The target is an outer membrane lipoprotein-sorting protein from Burkholderiales: MGASAQDTPAPDLNLKVQRQSTTIGRDGVQRESRYTDRVYRRSGMVWTERDFPAALGASDTHGHEARQQGEHAGHAHSSTVGSPVWVQQAADGKIEVRMVWRQQRKVLAIDEAHYGNVGYGGSWNVAYWLVDPGSLARMEKAGPVSGGVQRYRLRQGESSITVDWDVAAQYARQIESRGPHGLTVSRMTAVSVPAPKVLPWKAIEGYEQGDYSDLLD

The starting binder is a nanobody: QVQLVESGGGLVQAGGSLRLSCAASGFTVRDVSVRWYRQAPGKEREWVAAIYKRRGRTYYADSVKGRFTISRDNAKNTVYLQMNSLKPEDTAVYYCNVKEYRKGTPQKEYWGQGTQVTVSA

In silico complex, binder last:
Amino acid sequence: MGASAQDTPAPDLNLKVQRQSTTIGRDGVQRESRYTDRVYRRSGMVWTERDFPAALGASDTHGHEARQQGEHAGHAHSSTVGSPVWVQQAADGKIEVRMVWRQQRKVLAIDEAHYGNVGYGGSWNVAYWLVDPGSLARMEKAGPVSGGVQRYRLRQGESSITVDWDVAAQYARQIESRGPHGLTVSRMTAVSVPAPKVLPWKAIEGYEQGDYSDLLD
Amino acid sequence: QVQLVESGGGLVQAGGSLRLSCAASGFTVRDVSVRWYRQAPGKEREWVAAIYKRRGRTYYADSVKGRFTISRDNAKNTVYLQMNSLKPEDTAVYYCNVKEYRKGTPQKEYWGQGTQVTVSA
């Protein structure tokens, strides 16, 4: 179970999560990826969906991520990365992953073999806390809590990871990763936003339910 | 009334084989997707394999791929899990699962009682 032994339930979250990476390949060409998700956390569930700019300017970032997952996409063939993914932890500990297919008004159960096809990384803890909290215990605290944030650092050779952990709200506000020689730099930043007027899991209550096979046939 | 009954579990040495059965009543197995899950003591229930409705495409968790085969016998309304090259880490209670999808109503999820598989070193 991923919950803290302190019995304090994790607060609800409404987040705008920006992810950005810059990679310099062996050809010397700098490549960038940037995208934004909306993340809603509630007791026993987390909802993630791509937050597209109104001007349709995110296609290069979206296409880049879909290309990176193409080997794992199987036979969905349309880009399903960025569609809403609703992850719930059942009372018996089973993790249930669903993708919302708004065009067909369906909510699809996603089995583990297809997690990559819908952009779910396979870790409840990473989805729910934006970092695996168990990994923080193996990192060094970098200074005292400031502004409600405890910073953690881990260096492994020429690579490093820095996590800014929001102590009260229990999530990673920022994660920065640096690869060897600075050739890859990645940043995740999460900021609080107002709760949506219509909760997205309520908006789909009338949808048909299915499973991943509906995408294959 | 929907009912799922697992059978075929038992004690087997590492490297051995077992075939589990999931006999279904109250629905036609061809028309639904049937899943196997397992749960070891002290661990969360984990997905093992699925056979999808109609065409019967099959998918497996990485930990069992190449060793386990899920299949369906429509005439007997039964789904099987053939488990070969068993390892001690395969020790668990195995459950079959069906989700019933209905328009405009909450999903119903059905589980069998489970069948114990124990793999000795």

Residues are numbered sequentially along each chain, not by an antibody scheme. Every structure and outcome here is computed rather than measured, and reflects a model's prediction of how well the two proteins bind.

The site centres on a target loop that presents Asp111, Glu112, Ala113 and His114. On one side lie the target's Asp211, a helix carrying Ser213 and Leu216, and then Asp217. On the other are strands bearing Lys94, Glu96 and Arg98. The nanobody meets this largely charged surface with its three binding loops (CDRs) and part of its framework, and the starting design is the first baseline.

## R57V + Y59Q

In the binder's CDR2, Arg57 rests against target Leu216, and Tyr59 against both His114 and Leu216. The double mutant comes out behind in the prediction and is dropped. Val57 finds no steady partner, Gln59 lies against target Ala113 and His114, and binder Tyr52 loses its hydrogen bond to His114. Uncovering the hydrophobic Leu216 may be the cost, though the two replacements cannot be judged separately.

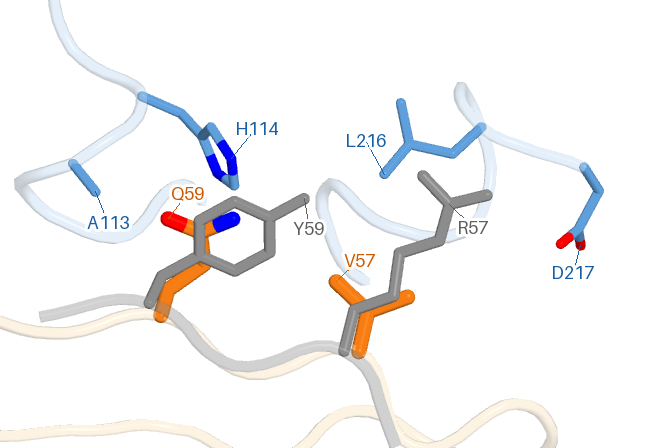
R57V + Y59Q, with old side chains in gray, new ones in orange, and target Ala113, His114, Leu216 and Asp217 in blue. Each close-up shows one of several predicted models, with close polar atoms joined by dashes; some don't hold up in repeat predictions, and the text doesn't count them.

## Y52E

Binder Tyr52, also in CDR2, hydrogen-bonds to target Asp111 and His114 and lies against His114, Tyr212, Ser213 and Leu216. The prediction puts the mutant about level with the baseline, so tyrosine stays. Glu52 keeps only the His114 bond, and the nanobody shifts. Its Tyr37 reaches target Glu112, and its Lys53 takes over target Asp211 from Ser33 and Arg35. These gains may offset the lost ring.

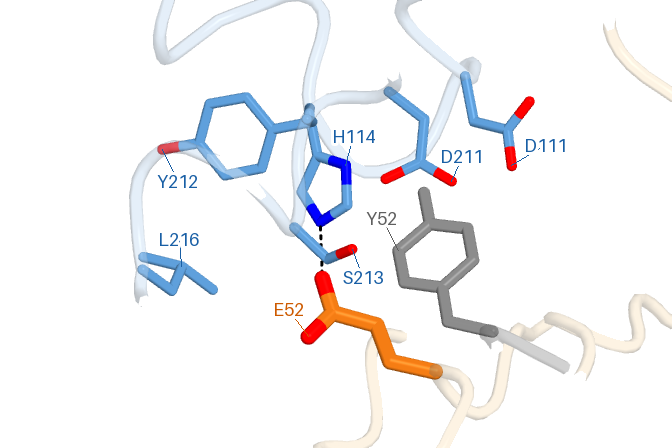
Y52E among target Asp111, His114, Asp211, Tyr212, Ser213 and Leu216.

## R35Y

Arg35 of the binder's CDR1 forms salt bridges with target Asp111 and Asp211. With tyrosine there, the mutant comes out ahead in the prediction and becomes the baseline. Tyr35 sits against Asp111 and hydrogen-bonds to it. The nanobody shifts so that its framework Tyr37 bonds to target Glu112, and its Lys53 trades target Asp214 for Asp211. The benefit probably comes from this whole arrangement, which seems to outweigh the arginine's salt bridges.

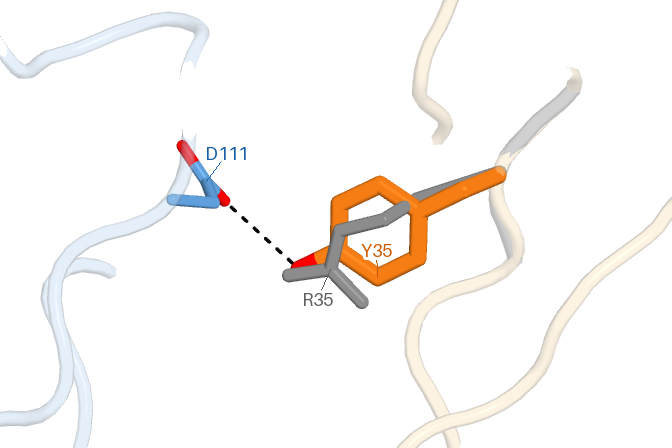
R35Y beside target Asp111, with the old binder laid onto the new pose.

## P106K

Binder Pro106, in CDR3, only grazes target Ala90, Asp92 and Glu96. This mutant falls far behind in the prediction and is discarded. The model cannot place it with confidence, so there are no new contacts to read. Proline restricts the backbone, and its job here may be to hold the loop in shape.

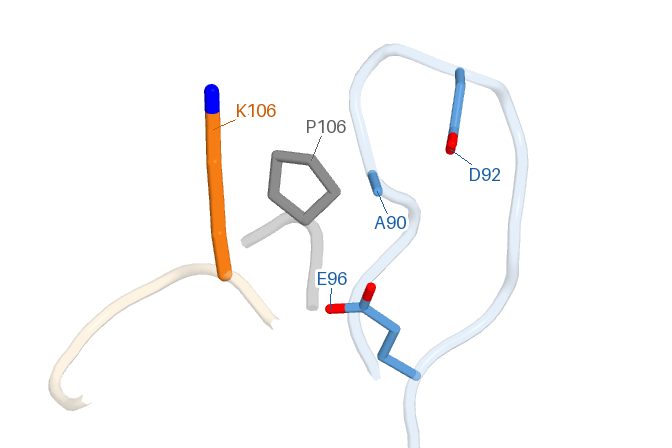
P106K laid onto the earlier design's pose, near target Ala90, Asp92 and Glu96.

## T105L

The neighbouring binder residue, Thr105, nestles against target Gln88, Ala90 and Glu96. Leucine comes out behind in the prediction, leaving the baseline unchanged. Leu105 merely brushes target Arg98, and binder Gly104 loses its backbone hydrogen bond to that residue. The larger, nonpolar side chain appears not to fit where threonine sits.

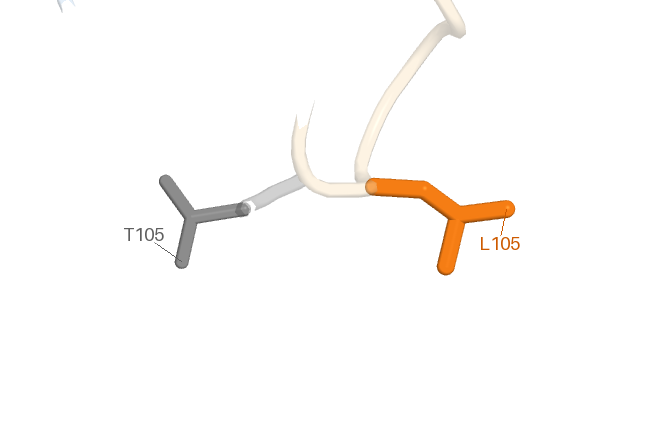
T105L, with the old binder laid onto the new pose and no target residue near enough to draw.

## R102K

Binder Arg102, in CDR3, makes a backbone hydrogen bond with target Arg98. The lysine mutant lands far behind in the prediction and is not kept. Lys102 has only a glancing contact with target Gln209, and binder Thr105 leaves target Gln88. Since the charge is unchanged, arginine's shape or hydrogen-bonding capacity may be what supports this loop.

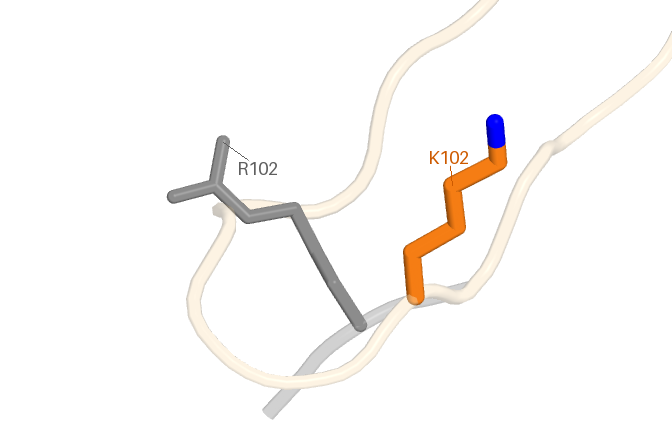
R102K, with the old binder overlaid on the new pose and no target residue within drawing range.

## K103Q

Binder Lys103 makes a backbone hydrogen bond with target Arg98 and also bonds to the backbone of target Tyr207. The prediction places the mutant far behind, so lysine stays. No reliable binding position emerges. One possibility is that neutral glutamine cannot match the long, charged lysine as a partner for backbone carbonyls.

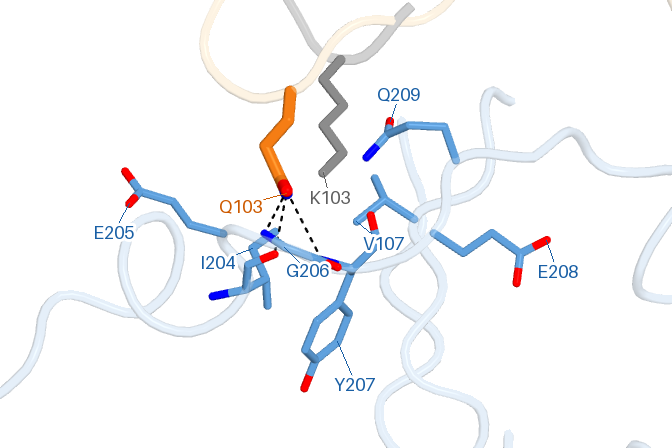
K103Q near target Val107 and the stretch from Ile204 to Gln209.

## R57I

Back in CDR2, binder Arg57 leans on target Leu216. Isoleucine comes out behind in the prediction and is set aside. It still contacts Leu216, but binder Tyr59 leaves target Ala113, and binder Arg55 swaps its salt bridge with target Asp217 for a bond to the Leu216 backbone. A branched hydrophobic residue seems able to cover the leucine while disturbing its own neighbours.

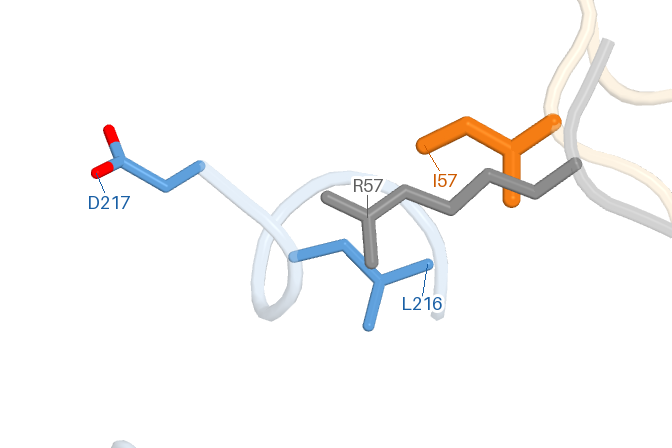
R57I beside target Leu216 and Asp217.

## Y59W

In this baseline, binder Tyr59 lies against target Ala113 and His114. The tryptophan mutant comes out far behind in the prediction and is dropped. Trp59 contacts His114 and Leu216 instead. Binder Tyr35 loses its hydrogen bond to target Asp111, while binder Trp47 and Tyr52 lose packing against target Glu112 and Asp111, respectively. The larger ring probably pries the nanobody away from the central loop.

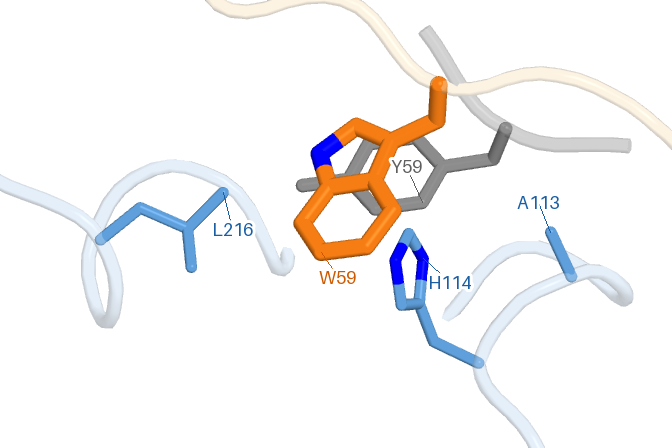
Y59W against target Ala113, His114 and Leu216.

## Y52K + Y101H

Binder Tyr52 bonds to target Asp111 and His114 and touches Ser213 and Leu216, while Tyr101 of CDR3 covers target Ala109 and Asp211. Together the replacements leave the mutant far behind in the prediction, and both tyrosines remain. The model finds no convincing way to seat it. Losing two broad contact surfaces may be too much, but neither replacement can be blamed individually.

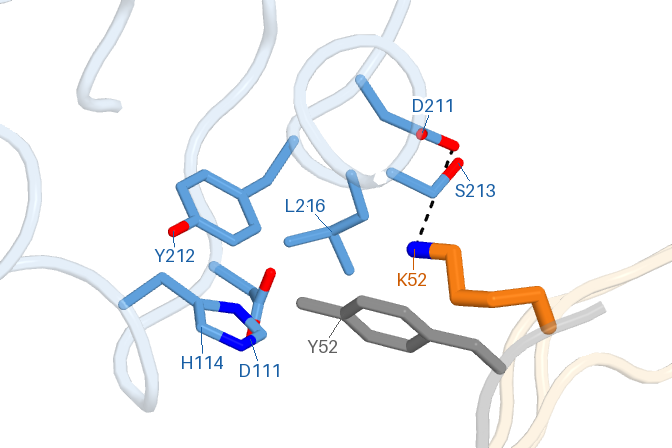
Y52K among target Asp111, His114, Asp211, Tyr212, Ser213 and Leu216.

## T105L + E109D

In CDR3, binder Thr105 contacts target Gln88, Ala90 and Glu96, and binder Glu109 forms a salt bridge with target Lys94. This pair comes out ahead in the prediction, and both replacements enter the baseline. Asp109 keeps the salt bridge, and Leu105 just brushes target Arg98. Binder Gln107 gains a backbone hydrogen bond to Lys94, while binder Arg102 and Gly104 lose theirs to Arg98.

Because T105L alone falls behind the same baseline, E109D appears to make the difference, at least alongside leucine. Its shorter side chain may draw this part of CDR3 closer to the target strand.

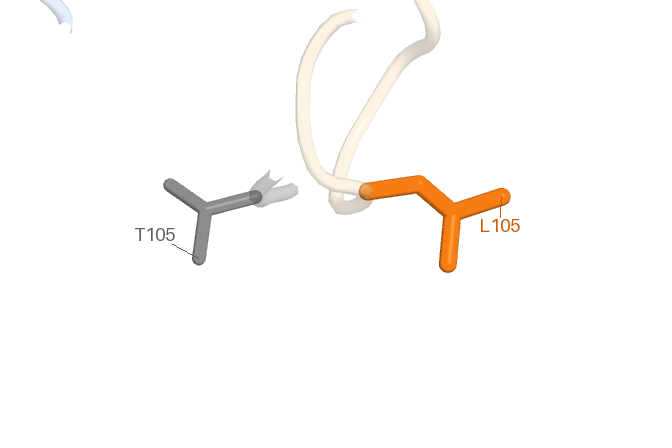
T105L from the double mutant, with the old binder laid onto the new pose and no target residue close enough to show.

## Y35R

Binder Tyr35 touches and hydrogen-bonds to target Asp111, and this replacement restores the original arginine. The mutant comes out behind in the prediction, so Tyr35 stays. The salt bridges to target Asp111 and Asp211 return, but the nanobody shifts and its Tyr37 lets go of target Glu112. This supports the idea that position 35 sets how the whole binder sits.

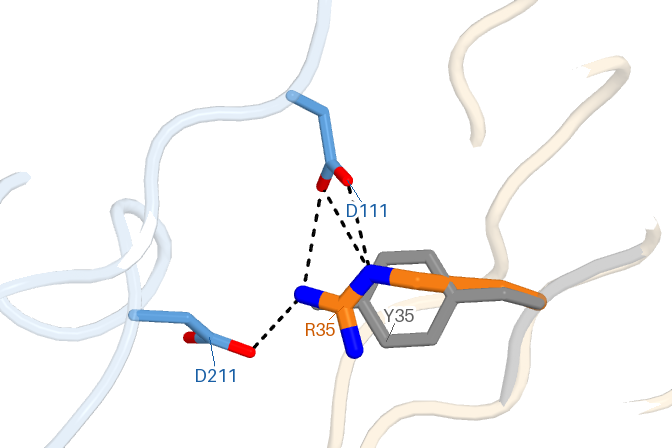
Y35R near target Asp111 and Asp211, with the old binder laid onto the new pose.

## K53N + Y59L

In CDR2, binder Lys53 pairs with target Asp211, and binder Tyr59 rests on target Ala113 and His114. The prediction has this mutant far behind, and it is discarded. Its position on the target is too uncertain to give contacts. Removing a salt bridge and a flat ring could each do harm, and their shares are unknown.

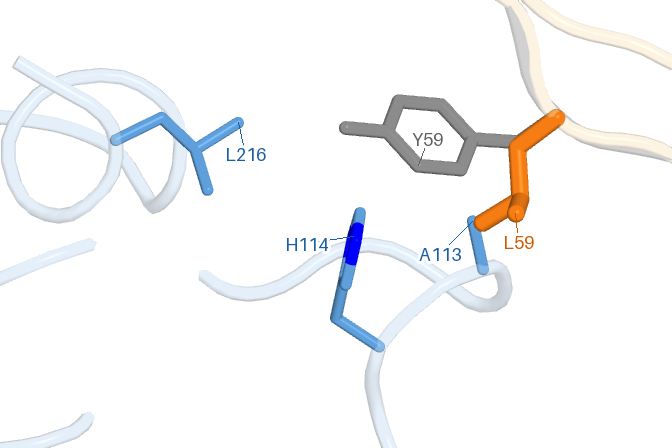
Y59L laid onto the earlier design's pose, beside target Ala113, His114 and Leu216.

## Y59R

Here binder Tyr59, the partner of target Ala113 and His114, is replaced alone. Arginine comes out far behind in the prediction, and the baseline holds. Arg59 only skims target His114 and Leu216, and binder Trp47 loses contact with target Glu112. A flexible, charged chain is probably a poor substitute for a ring that fits this patch.

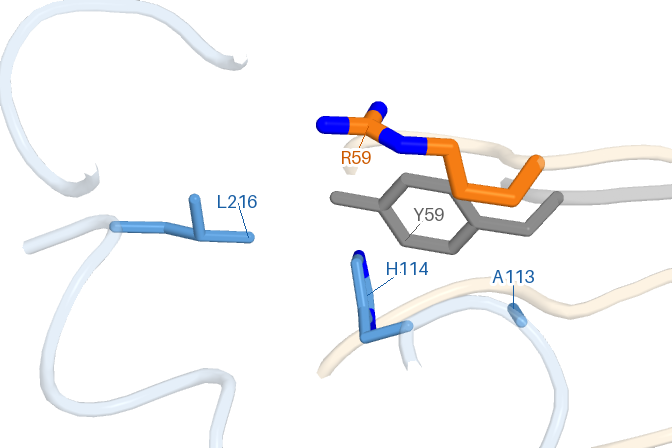
Y59R next to target Ala113, His114 and Leu216.

## Y35L + Y52D

Both of these binder tyrosines hydrogen-bond to target Asp111, and Tyr52 also engages target His114, Ser213 and Leu216. The mutant ends up behind in the prediction and is not carried forward. Leu35 touches Asp111 without bonding to it, and Asp52 hardly reaches Ser213 and Leu216. Binder Lys53 and Lys99 gain contacts, but these apparently do not make up for the lost rings and their hydroxyl groups.

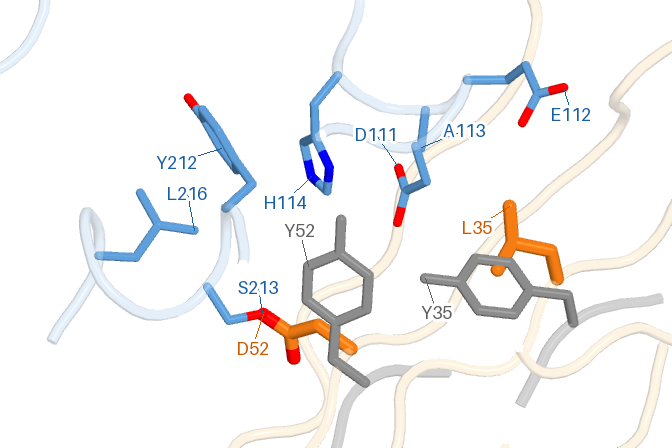
Y35L + Y52D with the target loop from Asp111 to His114, plus Tyr212, Ser213 and Leu216.

## Q107W

Binder Gln107, in CDR3, makes backbone hydrogen bonds with target Lys94 and Glu96 and lies against Glu96. Tryptophan comes out ahead in the prediction and joins the baseline. Trp107 gives up the Lys94 bond, keeps the one to Glu96, and spreads across target Glu96, Val97, Arg98 and Ala109. Binder Lys103 also gains bonds to the backbone of target Glu205 and Tyr207. The broad ring likely buries more of the strands and steadies CDR3.

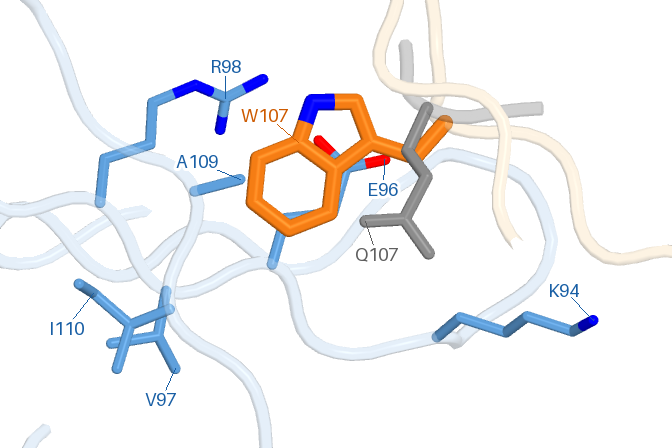
Q107W by target Lys94, Glu96, Val97, Arg98, Ala109 and Ile110.

## R55Y

Binder Arg55, in CDR2, forms a salt bridge with target Asp217. Mutant and baseline come out about even in the prediction, so arginine is retained. Tyr55 makes only faint contact with Asp217, which suggests that this salt bridge adds little to predicted binding.

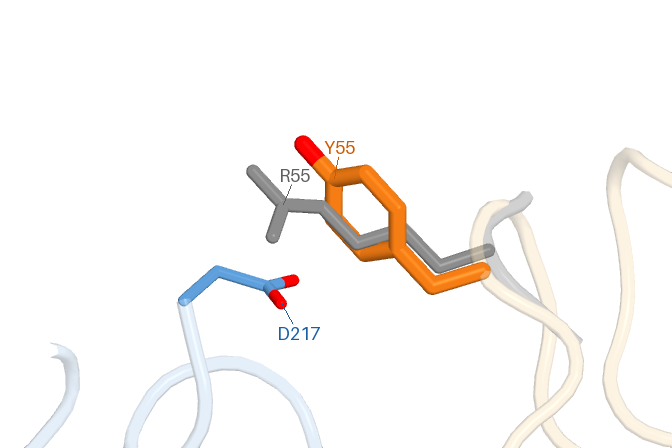
R55Y beside target Asp217.

## The final design and what the target favors

The best design carries R35Y + T105L + Q107W + E109D: QVQLVESGGGLVQAGGSLRLSCAASGFTVRDVSVYWYRQAPGKEREWVAAIYKRRGRTYYADSVKGRFTISRDNAKNTVYLQMNSLKPEDTAVYYCNVKEYRKGLPWKDYWGQGTQVTVSA

It comes out far ahead of the starting nanobody in the prediction, and its interface is modelled with confidence.

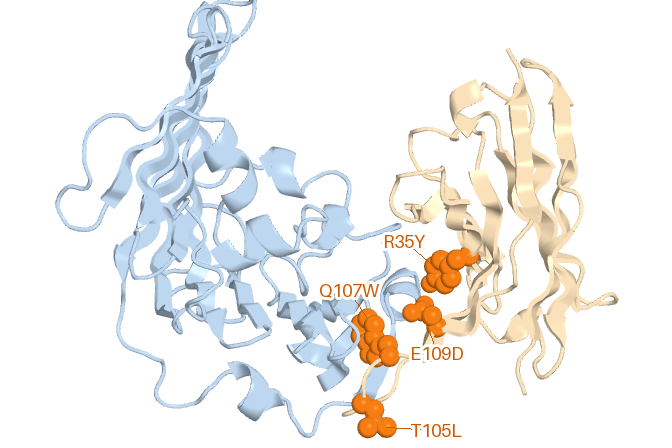
The whole final complex, with the target in pale blue, the binder in pale orange and the side chains that differ from the start as orange spheres.

Around the target's central loop, the predictions favor aromatic side chains, especially ones that can also hydrogen-bond. Binder Tyr35 and Tyr52 meet target Asp111, Tyr37 and Trp47 meet Glu112, and Tyr59 covers Ala113 and His114. Tyrosine beats arginine at binder position 35 despite the acidic surroundings, and every mutant that changes Tyr59 falls behind. Position 52 is less clear-cut, since it tolerates glutamate in the starting design.

Along the target's strands, the predictions favor a large ring at binder position 107 and a short acid at 109 facing target Lys94, the latter tested only with Leu105. Toward the target's C-terminus, the favored design keeps long, basic side chains: Lys103 for the backbone of Glu205 and Tyr207, Lys53 for Asp211, and Arg57 for Leu216 and Asp217. Binder Arg55 seems less important.

The predictions argue against branched hydrophobic residues at binder position 57 and against extra bulk or positive charge at 59. They also favor leaving binder Pro106, Arg102 and Lys103 alone, since in this part of CDR3 even a conservative replacement, or one at a residue that scarcely meets the target, can sharply reduce predicted binding.